Designing a minibinder for the isochorismatase family protein yecD

The binder covers a patch of the bacterial protein yecD formed by a short helix, its flanking loops and part of a second helix. This surface combines nonpolar side chains with arginines and exposed backbone.

Target sequence: MKSALLVIDVQEGLFTPPPADAGAVVERINRLSAGARKAGAPVIFIQHQTAHQELPHGSDAWRLHAGLQVEEGDHRVEKTTPDSFLRTRLGPLLIANGVSRLVICGYSTEFCVDTTTRRAAGLGYPVTLAADAHTSHDKPHASGRQIREHHNATLSNIESFGVAINALPTADVRF

Starting binder: MDEIALFLEYAEAEIDAARARGDLEGAREFAENFLRFKAEFEALERDEDATEEELRELYARYFNEFERLVEERRRAQ

Computed backbone of the complex, before any changes:
């Protein structure tokens, strides 16, 4: 069973200002990517882009967060929706690499991480959500940490996809 | 999962982008690559001697060729 790591939307513009626990989350993502590479699991960085506004392709805001460890063999996938699969190269890339399960981390917990996790499970991928390696900004109704904790509990409790979604701390994630 | 459907979804996005920038030749090349892929992949799926690894390798070959075509057309812009 071959895993891949998805690192969703960890981009300069989205981390300025920093979301909850940004420094610790980036560090944990680097531990995940190092573990993935050691095990021969593909590392895939997903970059959200907008046509005209905050994240135009090639802009400084669009670039991967400078704190991320990126290696030559890593993959990049560009997207324009919260669903990392929709109209992107992600699905074919995973199939071509023989990937059968996913580890997911990144930003934002309640938007692109949530949407991609549910889409992946719907496509038949078992998912390990790295429970302490995804984040969001504080909102008027909930802190970024509360949002993270809520989604860890909610996503891992969905039983009807036919594959499991588990939420595990980075230290417990295996490739 | 439907491997052909995921490739089609990606291919259609690239065809639409090529048409939007006026690159009708690129759009045709993308469509032709996908149609050859689909025909060969379906034929291999029906082959009783085909292995899962052979299916994956065929898939990877067409995906890599498609990626090469996309990059080629982008440079021409």
């Amino acid at each position: 069973m071959k895993s891949a790591l998805l690192v969703i939307d960890v981009q300069e513009g989205l981390f300025t200002p920093p979301p909850a626990d940004a420094g610790a989350v980036v560090e944990r993502i680097n531990r995940l990517s190092a573990g993935a590479r050691k095990a021969g699991a593909p590392v895939i960085f997903i970059q959200h882009q907008t046509a005209h506004q905050e994240l135009p392709h090639g802009s400084d805001a669009w670039r991967l967060h400078a704190g991320l460890q990126v290696e030559e063999g890593d993959h990049r996938v560009e997207k324009t929706t919260p669903d990392s699969f929709l109209r992107t190269r992600l699905g074919p890339l995973l199939i071509a690499n023989g990937v059968s399960r996913l580890v997911i981390c990144g930003y934002s917990t309640e938007f692109c991480v949530d949407t991609t996790t549910r889409r992946a499970a719907g496509l038949g991928y078992p998912v390990t959500l790295a429970a302490d390696a995804h984040t969001s900004h504080d909102k008027p109704h909930a802190s970024g940490r509360q949002i993270r904790e809520h989604h860890n509990a909610t996503l891992s409790n969905i039983e009807s996809f036919g594959v499991a979604i588990n939420a595990l701390p980075t230290a417990d994630v295996r490739f | 999962m439907d491997e052909i459907a995921l490739f089609l979804e990606y291919a259609e996005a690239e065809i639409d982008a090529a048409r939007a920038r006026g690159d009708l030749e690129g759009a045709r090349e993308f469509a032709e690559n996908f149609l050859r892929f689909k025909a060969e992949f379906e034929a291999l799926e029906r082959d009783e001697d085909a292995t899962e690894e052979e299916l994956r390798e065929l898939y990877a070959r067409y995906f890599n060729e498609f990626e090469r075509l996309v990059e080629e057309r982008r440079r021409a812009q």

The binder has 77 residues in three helices and meets the target mainly through helices 1 and 3. All structures and binding verdicts here are computed, not measured. Each mutant is made from and compared with the baseline, the best design so far.

1. Q: What is the predicted net effect on binding of aspartate in place of Glu12? A: Essentially none. Neither side chain at this helix 1 position makes steady contact with the target, and the shorter one keeps the negative charge. The baseline stands.

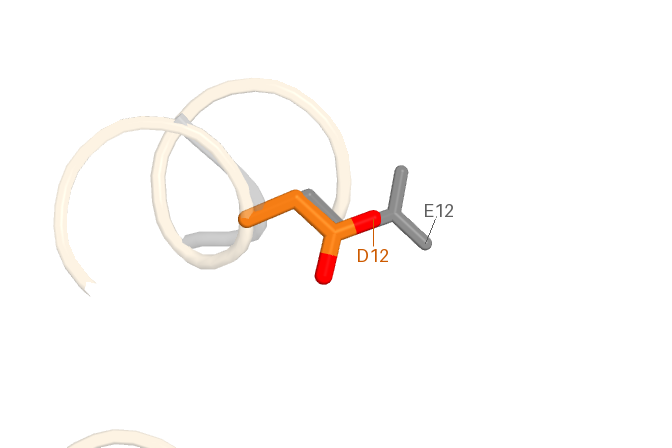
Aspartate in place of Glu12, with the old side chain gray and the new orange; target residues, blue in these close-ups, are too distant to appear here. Dashes in these pictures mark polar contacts in a single prediction; the text goes by what most predictions agree on, which may be fewer bonds.

2. Q: Is isoleucine in place of Leu6, with glutamine in place of Glu42, predicted to be affinity-enhancing, affinity-reducing or affinity-neutral? A: Affinity-enhancing. In helix 1, Leu6 rests against the target's Gly91 and Leu123, whereas Ile6 meets Gly91, Pro92 and Ile95. Its earlier branch may fit the target helix better. Position 42, in helix 2, has no steady contact either way, but neither mutation is tested alone. Both enter the baseline.

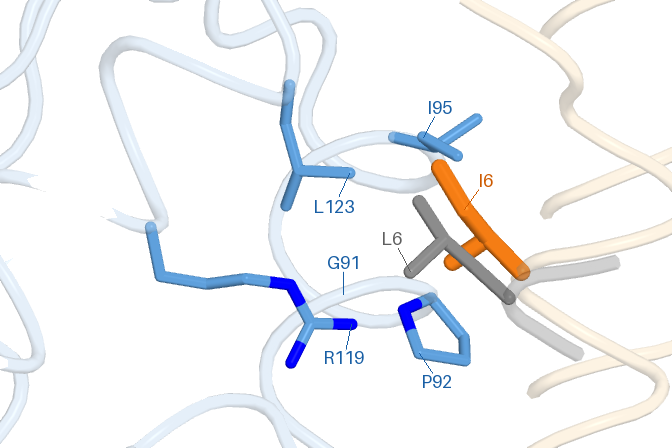
Isoleucine in place of Leu6, beside the target's Gly91, Pro92, Ile95, Arg119 and Leu123.

3. Q: Alanine in place of Phe7 and tyrosine in place of Glu67: good idea or bad for binding? A: Bad; predicted binding drops sharply. Phe7 in helix 1 only grazes the target's Pro92, while Glu67 in helix 3 forms a salt bridge with its Arg89. The mutant cannot be placed reliably on the target. Neutral tyrosine cannot supply that charge pairing, though removing Phe7's ring may also matter. Neither mutation is kept.

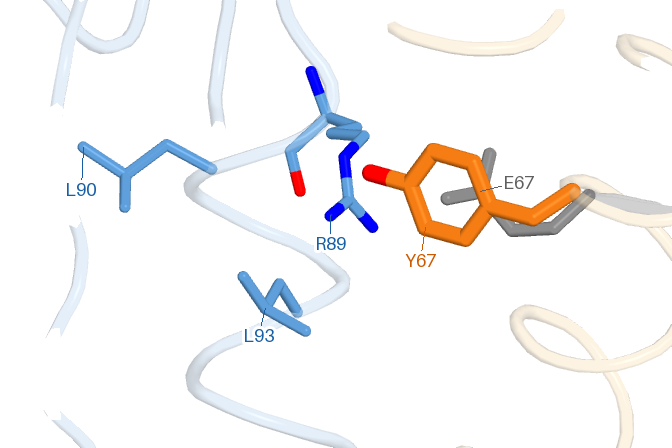
Tyrosine in place of Glu67, overlaid on the earlier pose near the target's Arg89, Leu90 and Leu93.

4. Q: Is it true that tyrosine in place of Arg56, with tryptophan in place of Glu67, would leave binding unaffected? A: No, it is predicted to fall steeply. Arg56 in helix 3 hydrogen-bonds to the backbone of the target's Ala96 and lies against Gly98, while Glu67 pairs with Arg89. With both charged residues replaced by aromatics, no dependable pose emerges. Either change could be responsible, and the baseline stays.

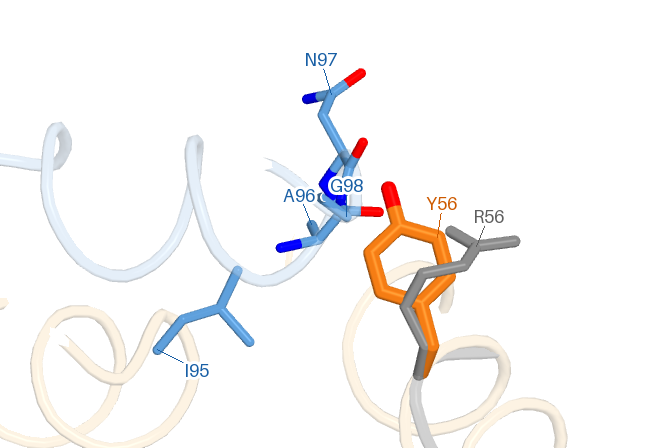
Tyrosine in place of Arg56, overlaid on the earlier pose near the target's Ile95, Ala96, Asn97 and Gly98.

5. Q: What is the predicted binding consequence of glycine in place of Phe63? A: Decline, and a large one. Phe63 in helix 3 spreads its ring across the target's Arg89, Pro92, Leu93 and Ala96. Gly63 makes no steady contact, and the binder sits differently. Glycine removes this nonpolar cover and may also loosen the helix. Phe63 is retained.

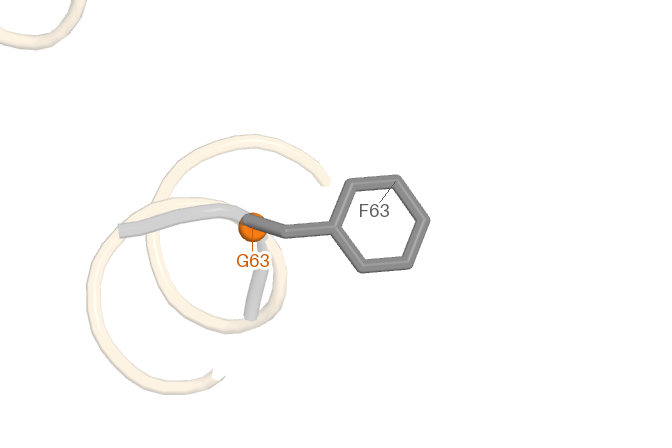
Glycine in place of Phe63, with the old binder overlaid on the new pose and no target residue near enough to draw.

6. Q: What net effect on binding is expected from leucine in place of Arg56? A: A large loss. The contacts with the target's Ala96 and Gly98 disappear, and the binder adopts another pose. Leucine's side chain cannot donate a hydrogen bond, which suggests that the end of the target helix needs a long polar partner. Arg56 stays.

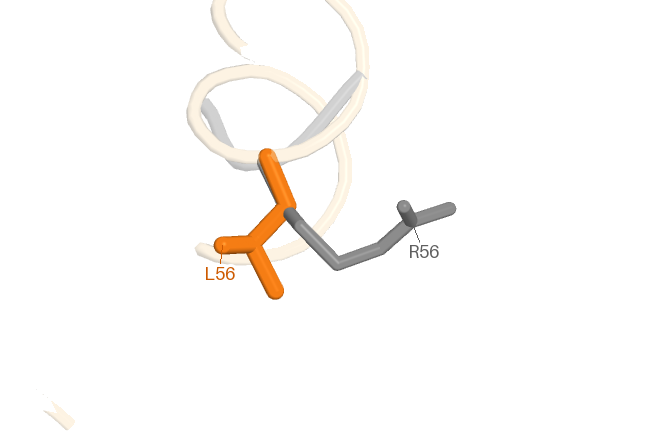
Leucine in place of Arg56, with the old binder overlaid on the new pose and no target residue near enough to draw.

7. Q: How would you categorise the predicted effect on affinity of arginine in place of Tyr10? A: Strongly affinity-reducing. Tyr10 in helix 1 nestles against the target's Thr88, Arg89 and Pro92, whereas the mutant has no reliable placement. Arginine gives up the aromatic ring and may be repelled by the target's nearby Arg87 and Arg89. The baseline is unchanged.

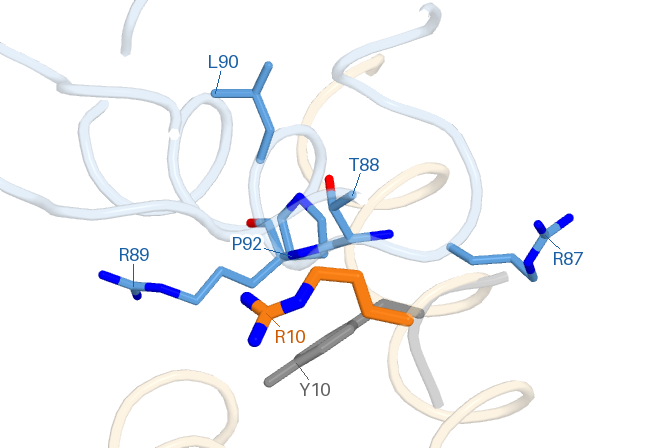
Arginine in place of Tyr10, overlaid on the earlier pose near the target's Arg87, Thr88, Arg89, Leu90 and Pro92.

8. Q: Glutamine in place of Met1 and tyrosine in place of Phe7: good idea or bad for binding? A: Bad; predicted binding drops. Met1, in the binder's opening loop, leans on the target's Ile95 and Tyr125, but polar Gln1 merely brushes Leu123. Tyr7 grazes Pro92 just as Phe7 does. Lost nonpolar packing at position 1 is the likelier cause, though the mutations are not separated. Both are discarded.

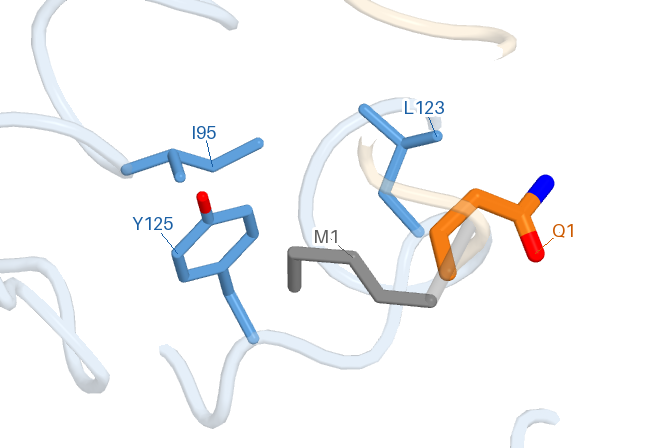
Glutamine in place of Met1, beside the target's Ile95, Leu123 and Tyr125.

9. Q: Is it true that histidine in place of Ile6 would leave binding unaffected? A: No, a steep drop is predicted. His6 still meets the target's Gly91 and Ile95 but trades Pro92 for Leu123. Elsewhere, the binder's Glu9 gains a hydrogen bond to the Arg87 backbone, while Met1 loses Ile95 and Arg56 loses Gly98. A polar ring probably suits this nonpolar spot less well than leucine or isoleucine. Ile6 remains.

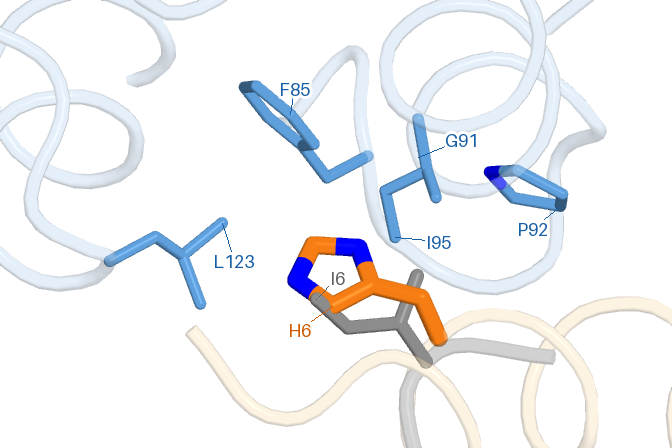
Histidine in place of Ile6, beside the target's Phe85, Gly91, Pro92, Ile95 and Leu123.

10. Q: What is the predicted binding consequence of tryptophan in place of Tyr10, with tyrosine in place of Arg74? A: Negligible. Trp10 covers the same target residues as Tyr10, namely Thr88, Arg89 and Pro92, so either aromatic ring seems to serve. Position 74 in helix 3 has no steady contact before or after. Neither mutation is carried forward.

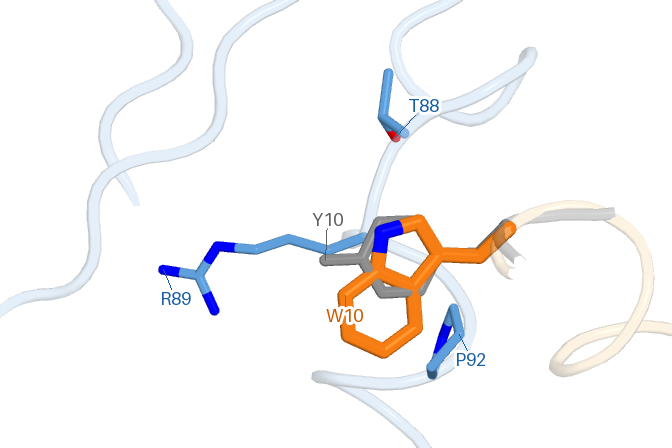
Tryptophan in place of Tyr10, beside the target's Thr88, Arg89 and Pro92.

11. Q: What is the predicted net effect on binding of tryptophan in place of both Tyr10 and Arg56? A: A large loss. Trp10 again keeps its contacts, but Trp56 only skims the target's Ile95, losing the Ala96 hydrogen bond and the Gly98 contact. Since mutant 10 tolerates Trp10, position 56 is the probable cause, in line with the leucine result. The baseline holds.

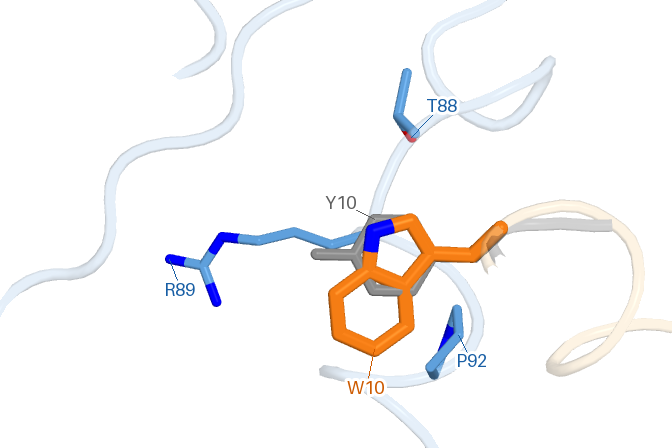
Tryptophan in place of Tyr10 in this mutant, with the target's Thr88, Arg89 and Pro92.

12. Q: How would you categorise the predicted effect on affinity of lysine in place of Glu3? A: Affinity-enhancing. Both side chains lie against the target's Ile95 from helix 1, so the contacts do not explain the gain. Lysine's longer hydrocarbon stem or its opposite charge might help. Lys3 joins the baseline.

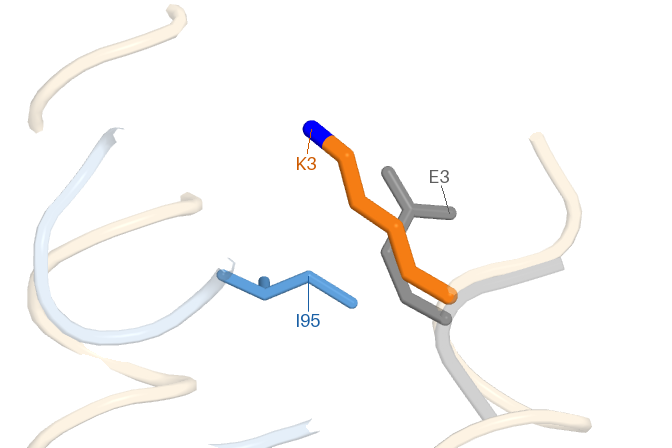
Lysine in place of Glu3, beside the target's Ile95.

13. Q: Aspartate in place of Glu32: good idea or bad for binding? A: Neither, really; predicted binding holds steady. This helix 2 position has no lasting target contact with either residue, and the charge is conserved. Glu32 stays.

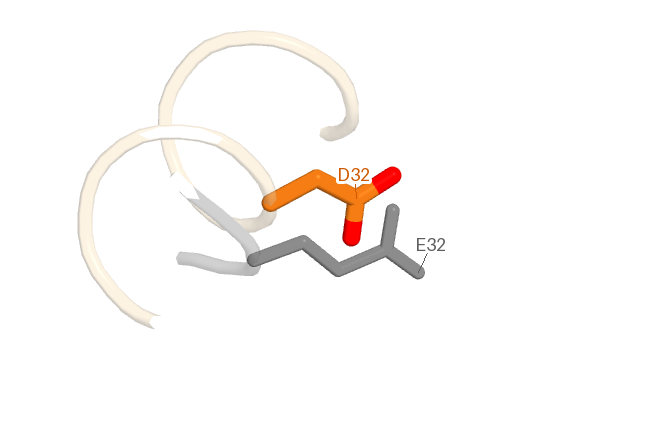
Aspartate in place of Glu32, with no target residue near enough to draw.

14. Q: Is it true that aspartate in place of Glu71 would leave binding unaffected? A: Yes, essentially, according to the prediction. Position 71 lies a turn beyond Glu67 in helix 3, and neither acid engages the target steadily. The baseline is kept.

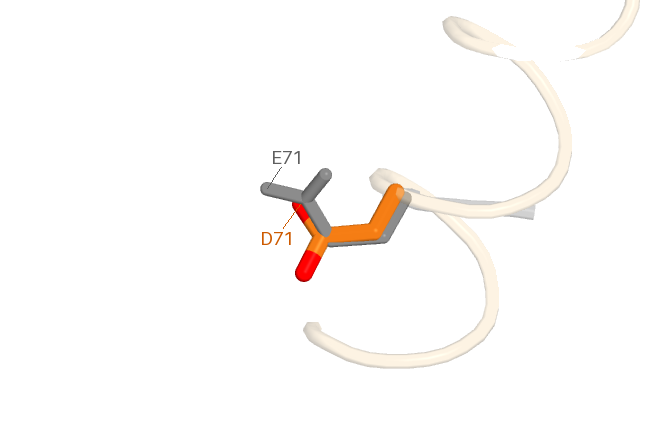
Aspartate in place of Glu71, with no target residue near enough to draw.

15. Q: What is the predicted binding consequence of aspartate in place of Glu12, with alanine in place of Arg68? A: Negligible. Neither position holds a steady target contact before or after, which probably explains why even removing a charge from helix 3 matters little. Neither mutation is adopted.

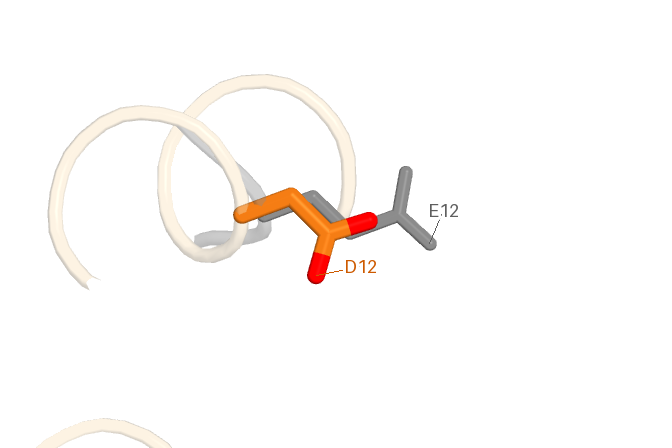
Aspartate in place of Glu12 in this mutant, with no target residue near enough to draw.

16. Q: What net effect on binding is expected from valine in place of Ala60, with leucine in place of Phe63? A: A loss. In helix 3, Val60 touches the target's Ala96 as Ala60 does, but Leu63 keeps only Pro92, giving up Arg89, Leu93 and Ala96. The binder's Arg56 also loses Gly98. Leucine seems unable to match the ring's coverage, although valine's bulk may contribute. Both mutations are dropped.

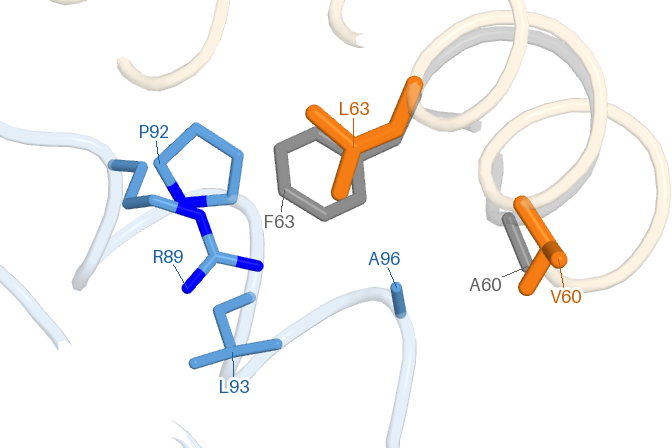
Leucine in place of Phe63 and valine in place of Ala60, beside the target's Arg89, Pro92, Leu93 and Ala96.

The best design overall is mutant 12, carrying Lys3, Ile6 and Gln42. It is predicted to bind far better than the starting binder, with a confidently modelled interface.

Final binder: MDKIAIFLEYAEAEIDAARARGDLEGAREFAENFLRFKAEFQALERDEDATEEELRELYARYFNEFERLVEERRRAQ

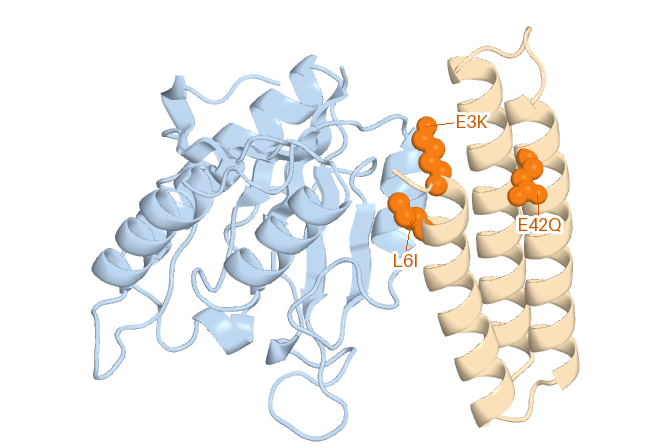
The whole final complex, with the target pale blue, the binder pale orange and the side chains that differ from the start as orange spheres.

Against this target, the predictions favor nonpolar cover over the helix bearing Pro92, Ile95 and Ala96, with charged residues at the edges. On the binder, that means a branched aliphatic residue at 6, tyrosine or tryptophan at 10, phenylalanine at 63 and lysine over glutamate at 3. They favor arginine at 56 to reach the target's Ala96 backbone and, on evidence from paired mutations only, methionine at 1 and glutamate at 67 opposite the target's Arg89. The binder's Tyr59, Ala13 and Glu9, the last paired with the target's Arg119, also sit in the interface but are untested.

The changes to avoid, by these predictions, are histidine at 6, arginine at 10, a smaller residue at 63, and leucine or an aromatic at 56. The mutations tried at binder positions 12, 32, 68, 71 and 74, which lack steady target contact, make little predicted difference.